# Reading a Binder Interface, One Mutation at a Time

The target is a transcriptional regulator of the AraC family from Alistipes indistinctus, possibly one domain of it.

Target sequence: MIETPQTEEPDNFKCHVLIIAPEFLQNLNVDTKHMMPLFLKIATHPCLELSPDESRTLRNFIALIEQETLGEKTEFATDIVSSLISATIYKVGDILGNYLSEHPEVESPVHNRAGAYFKQFTQLLGEHYRRERSVGFYARQLCITPKYLTTLIKHISGKSVSDWIDSYVTLEAKTLLKYSNMSVQEIAYYLNFPNQSFFGSYFKRNTGMSPSQYKAKQ

Starting binder sequence: GPNGYLVLMFITPPDETKDPYLRPYYEKLKPVGEKLAKVAADPNSTLEEFIDLLEEIIKILREAEEEARKHGKKLDFGDLIANLEEFIKKARQ

Predicted structure:
Amino acid sequence: MIETPQTEEPDNFKCHVLIIAPEFLQNLNVDTKHMMPLFLKIATHPCLELSPDESRTLRNFIALIEQETLGEKTEFATDIVSSLISATIYKVGDILGNYLSEHPEVESPVHNRAGAYFKQFTQLLGEHYRRERSVGFYARQLCITPKYLTTLIKHISGKSVSDWIDSYVTLEAKTLLKYSNMSVQEIAYYLNFPNQSFFGSYFKRNTGMSPSQYKAKQ
Amino acid sequence: GPNGYLVLMFITPPDETKDPYLRPYYEKLKPVGEKLAKVAADPNSTLEEFIDLLEEIIKILREAEEEARKHGKKLDFGDLIANLEEFIKKARQ
Repeated sequence: MIETPQTEEPDNFKCHVLIIAPEFLQNLNVDTKHMMPLFLKIATHPCLELSPDESRTLRNFIALIEQETLGEKTEFATDIVSSLISATIYKVGDILGNYLSEHPEVESPVHNRAGAYFKQFTQLLGEHYRRERSVGFYARQLCITPKYLTTLIKHISGKSVSDWIDSYVTLEAKTLLKYSNMSVQEIAYYLNFPNQSFFGSYFKRNTGMSPSQYKAKQ
Repeated sequence: GPNGYLVLMFITPPDETKDPYLRPYYEKLKPVGEKLAKVAADPNSTLEEFIDLLEEIIKILREAEEEARKHGKKLDFGDLIANLEEFIKKARQ
């Protein structure tokens, strides 16, 4: 005869901390247009209250990440971990989106306005980043000053408008250097740099290495 | 350095009717987690500042475990605490 359950544990008080290093974030295999707005949303709500079902789902993703990290290093292990981290981030975005829909009072008028401008900014950035890198261009499209745009985006995301623009351009440059047949010069002109030298300096400032060095790394 | 990290803290709050004694620890964790995420992302923050917040989280978790024990309940953050302690140890090297 077996009695079950005899002991009550507080299964509903759980805590998990996910700390993702910047080098893993740089290697995420997802579209920049979708991932960057999600990072902003998460950055404004970094502590999530979860239902038991949501907690179980996220625990499952975390367990898969741990299994791949602690297991044998295989040909695709890094790609699998990156994909699992991306999936976890998207799932967090779904959970947060549902929470905000159910609790519209949690968003302040400032956060709603900043979120709206950031959404519009990232849409414009996704359309124009290959040709337009100035804060002034994006501010003009939104009919606000560059200072006001920078203040709002920095407040909500912790990053300046320039840093967001540089993130989009740098990610595209890395992708083209690693996965296209384009020369460094072709990439510079594709991204509307005046010449290869300007692109080289820009890329090195943002990544710590030249485009040629980056392309040579496997 | 701590800058450029993405930090997320997932909390399932305690049951208010069964375990009201655990509520203060949940309330303490929330603002510390929010501050940790800001410090982790901020290029002007120091590693020491980040580590201090991780240690504060560990302290709150251990106090919650002790409070649960006083009420005859099992609460086990052992894996989380061990992982945070290992991260702190490596970060100080």

Every structure and every change in binding discussed here is computed, by a model that judges predicted interfaces; nothing has been measured.

## 1. I11L

Could I11L, in the binder's first strand, weaken the interaction with the target?

Result: Unlikely; it should strengthen it. The variant becomes the incumbent, so Leu11 is carried forward.

Ile11 packs against the target's Phe13 and Cys47. Leu11 keeps Cys47 but trades Phe13 for Cys15, and its backbone hydrogen bonds with the target's Leu48 and Leu50 remain. Away from the mutation, the binder's Lys38 gains a hydrogen bond to the backbone of the target's His155. Isoleucine and leucine match in size and polarity, so the benefit probably comes from side-chain shape.

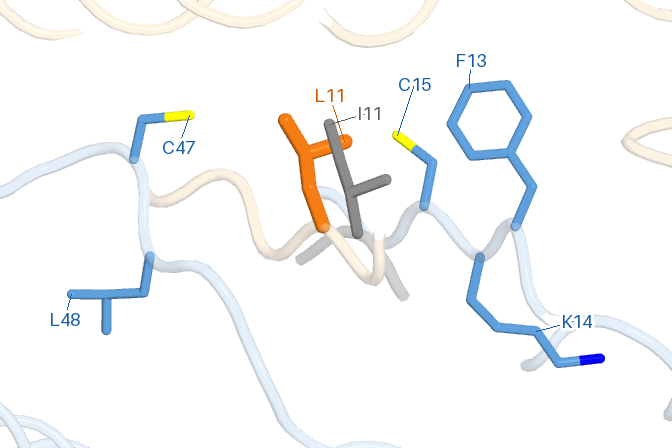
Close-up of I11L, with the old side chain in gray, the new one in orange and the target's Phe13, Lys14, Cys15, Cys47 and Leu48 in blue. Throughout, dashed lines are the polar contacts of just the one model drawn; the discussion ignores those that don't recur across predictions.

## 2. L11V/F87P

Now we return to position 11 and add a change in the third helix. After the L11V/F87P mutations, is binding to the target going down?

Result: Yes, it is expected to go down. The incumbent stays.

Val11 keeps the backbone hydrogen bonds but loses the target's Cys15 and Cys47, touching Phe13 instead. At position 87, phenylalanine packs on the target's Ile19, while proline meets Met1. Both new side chains are smaller, which may leave the nonpolar surface less well covered. The pair was tried together, so neither mutation can be blamed alone.

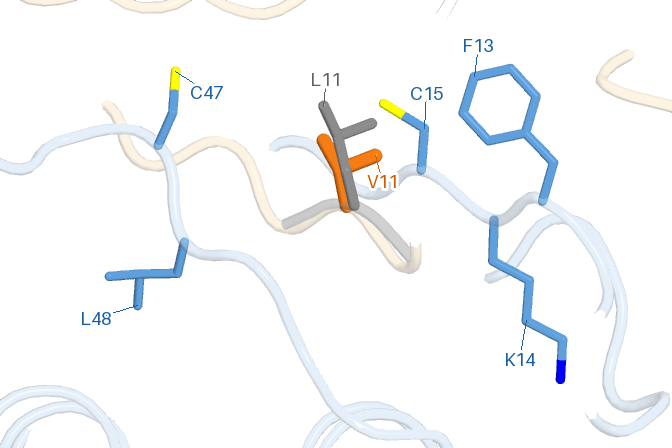
Close-up of L11V, with the target's Phe13, Lys14, Cys15, Cys47 and Leu48.

## 3. M9I/K38R

In the computational model, does M9I/K38R tighten or loosen the complex with the target? Position 9 is in the first strand, position 38 in the first helix.

Result: Neither; the modelled complex is about as strong as before. The incumbent stays.

Met9 packs on the target's Cys15 and Cys47. Ile9 holds Cys47, swaps Cys15 for Val17 and keeps its backbone hydrogen bonds with Pro46 and Leu48. Arg38 loses what Lys38 had: the hydrogen bond to the backbone of His155 and contacts with Ile156 and Gly158. One nonpolar side chain replacing another at position 9 probably helps explain the small effect.

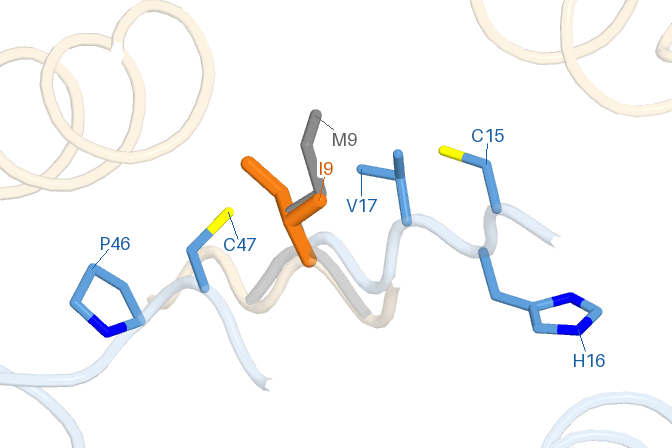
Close-up of M9I, with the target's Cys15, His16, Val17, Pro46 and Cys47.

## 4. V7W/L80R

What happens to binding of the target when the binder carries V7W/L80R, one mutation in the first strand and one in the third helix?

Result: Binding probably deteriorates, and by a large margin. The incumbent stays.

In the incumbent, Val7 packs on the target's Ile19, and Leu80 packs on Cys15 and Val17. For the variant, the model settles on no reliable placement, so there are no new contacts to read. A plausible reason is that Arg80 brings a charge to a nonpolar spot, but the bulk of Trp7 could matter as much.

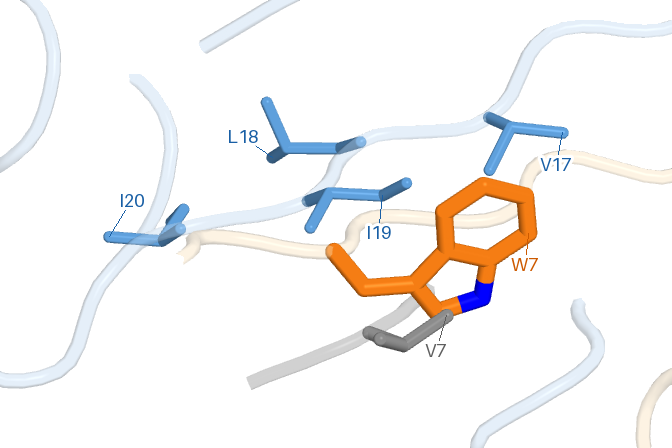
Close-up of V7W, the variant laid onto the earlier design's pose, with the target's Val17, Leu18, Ile19 and Ile20.

## 5. D19G/D79H

Could D19G/D79H weaken the interaction with the target? Asp19 is in a loop, and Asp79 is in the third helix.

Result: Unlikely; it should strengthen it. The variant becomes the incumbent, now carrying I11L/D19G/D79H.

Asp19 makes only marginal contact with the target's Asp11, and Gly19 makes none. Asp79 has no lasting contact, whereas His79 forms a hydrogen bond with Glu66. Nearby, the binder's Lys73 now packs on the target's Glu9, and Lys74 pairs with it backbone to backbone. Each mutation removes a negative charge near an acidic target residue, which may be the common thread, though their shares cannot be separated.

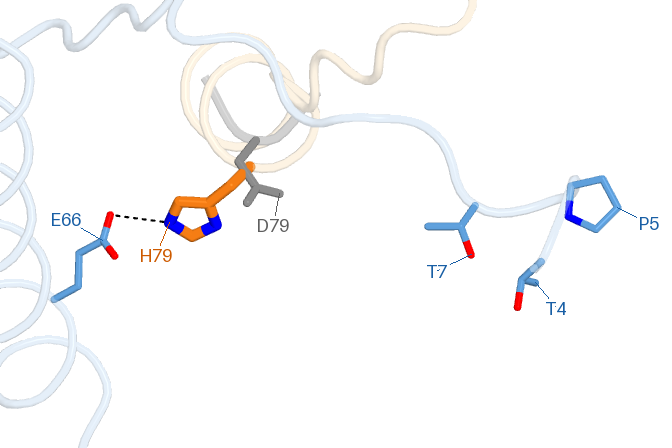
Close-up of D79H, with the target's Thr4, Pro5, Thr7 and Glu66.

## 6. Y25M/L29Y

Both of these positions are in the first helix. After the Y25M/L29Y mutations, is binding to the target going down?

Result: Yes, it is expected to go down, and a long way. The incumbent stays.

Tyr25 sits at the edge of the target's Phe13, and Leu29 packs on it. Met25 makes no steady contact, and Tyr29 turns up against Cys15 instead. The binder's Thr12 also loses its hydrogen bond to the backbone of Leu50. Losing nonpolar cover over Phe13 is a likely part of the cost, but the pair does not show which change matters more.

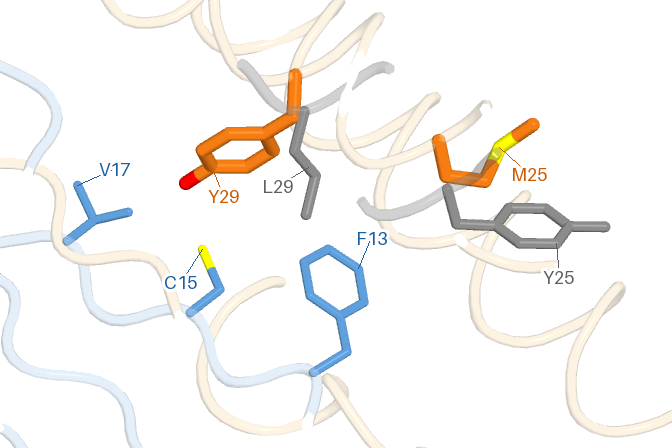
Close-up of Y25M/L29Y, with the target's Phe13, Cys15 and Val17.

## 7. Y5K/F50L

In the computational model, does Y5K/F50L tighten or loosen the complex with the target? Position 5 is in a loop before the first strand, position 50 in the second helix.

Result: It loosens the modelled complex. The incumbent stays.

Tyr5 packs on the target's Ile19, Ala21 and Pro22; Lys5 keeps only Ile19. Phe50 also packs on Ile19, and Leu50 no longer does. A charged lysine probably suits this nonpolar patch poorly, although the loss at position 50 may contribute too.

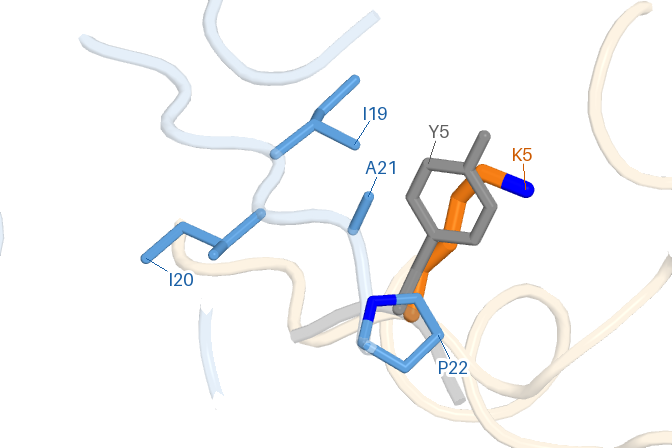
Close-up of Y5K, with the target's Ile19, Ile20, Ala21 and Pro22.

## 8. M9Q/L80S

Positions 9 and 80 have both appeared before, and here both become polar. What happens to binding of the target when the binder carries M9Q/L80S?

Result: Binding probably deteriorates. The incumbent stays.

Gln9 retains the backbone hydrogen bonds with the target's Pro46 and Leu48 and the contact with Cys47, but loses Cys15. Ser80 gives up Leu80's packing on Cys15 and Val17 in exchange for a hydrogen bond to the backbone of Cys15. That new bond apparently does not repay the lost nonpolar contact, though the two mutations cannot be told apart.

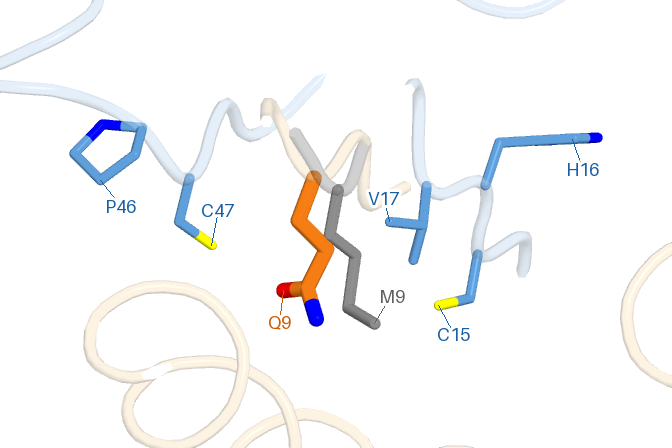
Close-up of M9Q, with the target's Cys15, His16, Val17, Pro46 and Cys47.

## 9. L80I/F87W

Could L80I/F87W, both in the third helix, weaken the interaction with the target?

Result: Unlikely; it should stay similar. The incumbent stays.

Ile80 covers the target's Cys15 and Val17 as Leu80 does, and adds His16. Trp87 packs on Ile19, just as Phe87 does. The one loss is elsewhere, where the binder's Phe77 leaves Cys15. Each position keeps its nonpolar or aromatic character, which probably explains the level outcome.

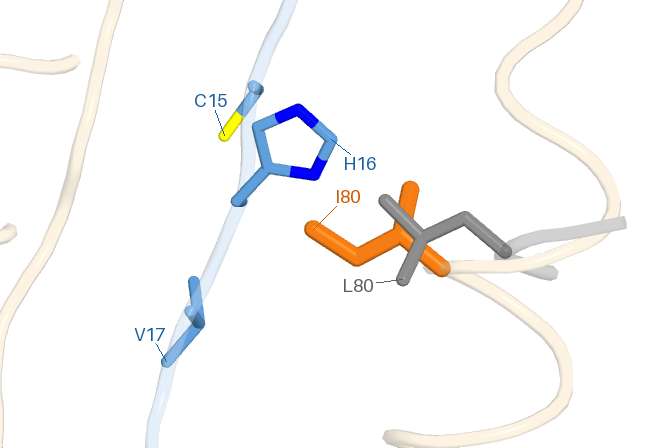
Close-up of L80I, with the target's Cys15, His16 and Val17.

## 10. Y5T/L6Y

These neighbors lie where the loop enters the first strand. After the Y5T/L6Y mutations, is binding to the target going down?

Result: No, it is expected to go up instead. The variant becomes the incumbent, now carrying Y5T/L6Y/I11L/D19G/D79H.

Thr5 only grazes the target's Ile19, Ile20 and Pro22, so Tyr5's firmer packing is gone. Leu6 packs on Ile20, Leu25 and Phe39; Tyr6 packs on Phe39, Leu40 and Ala43, and keeps the backbone hydrogen bond with Ile20. The larger aromatic side chain at position 6 may make up for the loss at position 5, but the pair does not prove it.

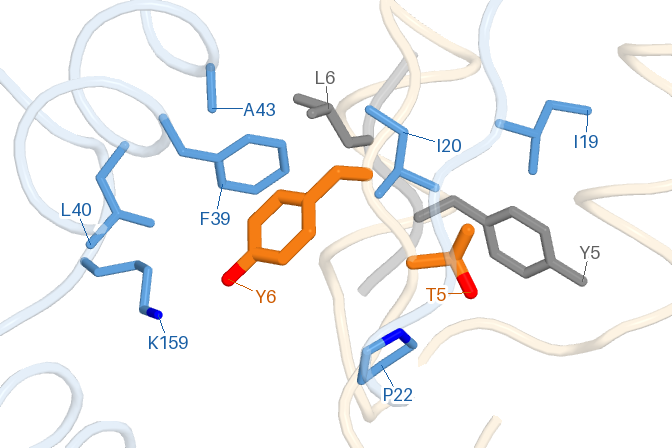
Close-up of Y5T/L6Y, with the target's Ile19, Ile20, Pro22, Phe39, Leu40, Ala43 and Lys159.

## 11. K30R/L54Y

In the computational model, does K30R/L54Y tighten or loosen the complex with the target? Position 30 is in the first helix, position 54 in the second.

Result: It loosens the modelled complex severely. The incumbent stays.

Lys30 packs on the target's Cys47, and Leu54 has only a marginal contact with Ile19. The variant has no dependable predicted placement, so its own contacts cannot be read. Arginine keeps lysine's positive charge, and Leu54 had little contact to lose, so the known contacts do not explain so large a drop.

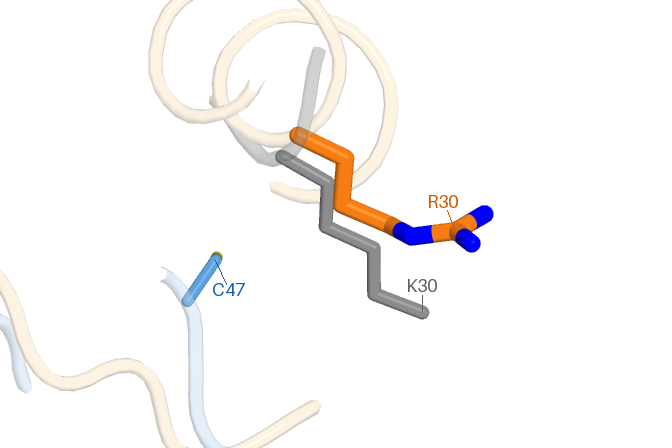
Close-up of K30R, the variant laid onto the earlier design's pose, with the target's Cys47.

## 12. K73L

What happens to binding of the target when the binder carries K73L, a single mutation in the loop before the third helix?

Result: Binding probably deteriorates. The incumbent stays.

Lys73 packs on the target's Glu9 and forms a salt bridge with Asp11. Leu73 has no steady contact, and the neighboring Gly72 and Lys74 lose their backbone hydrogen bonds with Glu9. Leucine has no charge to offer these acidic residues, which is the likely reason.

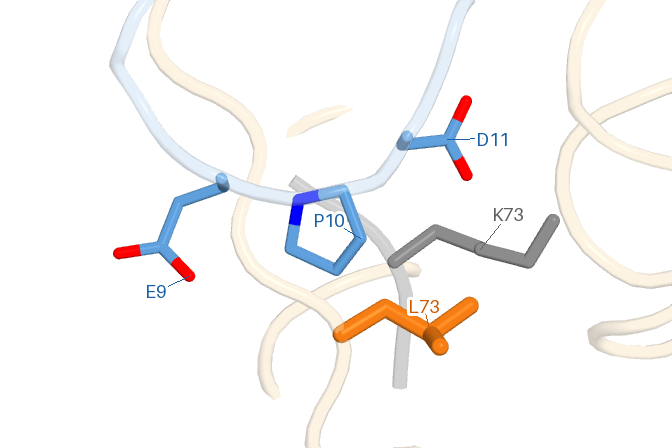
Close-up of K73L, with the target's Glu9, Pro10 and Asp11.

## 13. Y25R/K30G

Could Y25R/K30G, back in the first helix, weaken the interaction with the target?

Result: Yes, it likely weakens it. The incumbent stays.

Tyr25 packs on the target's Phe13, which Arg25 hardly reaches. Lys30 packs on Cys47, and Gly30 scarcely meets it. The binder's Leu75 also leaves Asp11. An aromatic side chain probably suits Phe13 better than a charged one, and glycine has no side chain to cover Cys47, but the two effects are not separated.

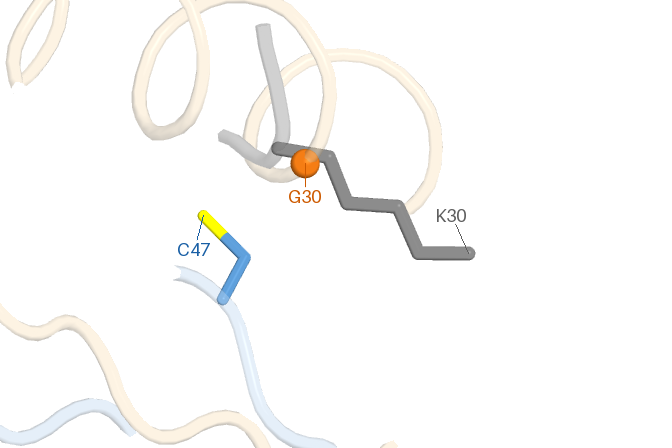
Close-up of K30G, with the target's Cys47.

## 14. F10Y/E34M

Position 10 is in the first strand, and position 34 is in the first helix. After the F10Y/E34M mutations, is binding to the target going down?

Result: Yes, it is expected to go down, and sharply. The incumbent stays.

Phe10 packs on the target's His16, Leu18, Leu48, Leu50, Leu58 and Val92. Tyr10 keeps the last four and the backbone hydrogen bond with His16, but loses the packing on His16 and Leu18. Met34 holds Cys47 and adds Pro46. The extra polar group on tyrosine may sit badly among so many nonpolar residues, though the pairing leaves some doubt.

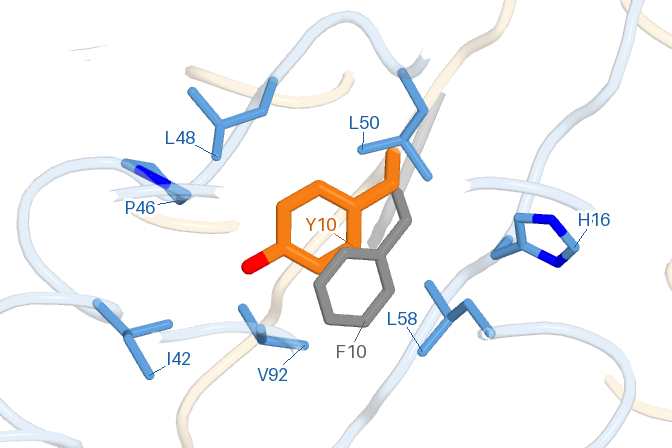
Close-up of F10Y, with the target's His16, Ile42, Pro46, Leu48, Leu50, Leu58 and Val92.

## 15. P14H

In the computational model, does P14H, in the loop after the first strand, tighten or loosen the complex with the target?

Result: It loosens the modelled complex severely. The incumbent stays.

Pro14 packs on the target's Phe13. With His14, the model finds no trustworthy placement, so no replacement contact can be described. Histidine is more polar than proline, but one altered contact hardly accounts for a drop this large.

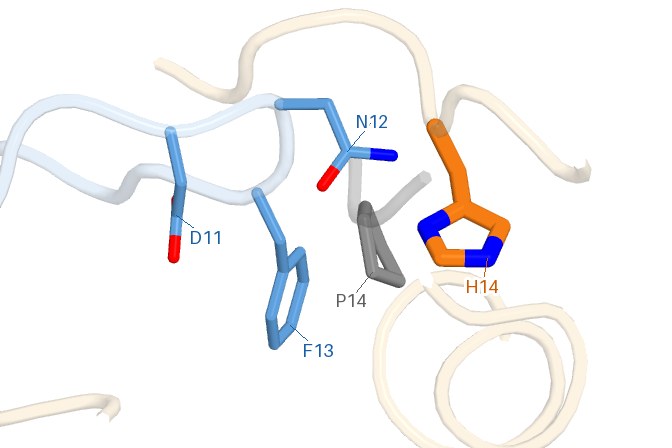
Close-up of P14H, with the target's Asp11, Asn12 and Phe13.

## What this target wants from a binder

The best design overall is the last incumbent, Y5T/L6Y/I11L/D19G/D79H, predicted to bind far better than the start.

Final binder sequence: GPNGTYVLMFLTPPDETKGPYLRPYYEKLKPVGEKLAKVAADPNSTLEEFIDLLEEIIKILREAEEEARKHGKKLDFGHLIANLEEFIKKARQ

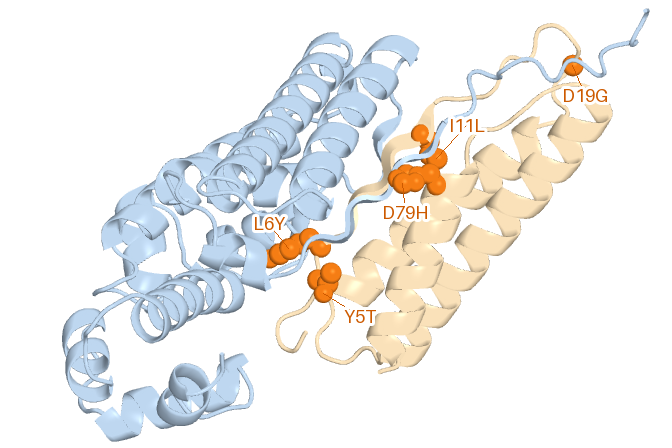
The whole final complex, with the target in pale blue, the binder in pale orange and the side chains that differ from the start as orange spheres.

The predictions favor a nonpolar first strand. Leucine at position 11 is the clearest gain, since it was tested alone. Position 9 tolerates methionine or isoleucine, and position 10 looks best as phenylalanine, facing the target's Leu48, Leu50, Leu58 and Val92. Tyrosine at position 6 appears in a winning pair, so its own share is uncertain.

On the helices, Tyr25 and Leu29 cover the target's Phe13, and Lys30 covers Cys47. Position 80 accepts leucine or isoleucine against Cys15 and Val17, while serine and arginine there appear only in losing pairs. Position 87 accepts phenylalanine or tryptophan against Ile19.

The acidic stretch around the target's Glu9 and Asp11 favors a positive charge: losing Lys73 alone is predicted to hurt. His79 beside Glu66 may help in the same region of the binder, though it arrived together with Gly19.

What to avoid, on these predictions, is polar or charged side chains against the nonpolar strands, and any casual replacement of Pro14, whose importance the contacts only partly explain.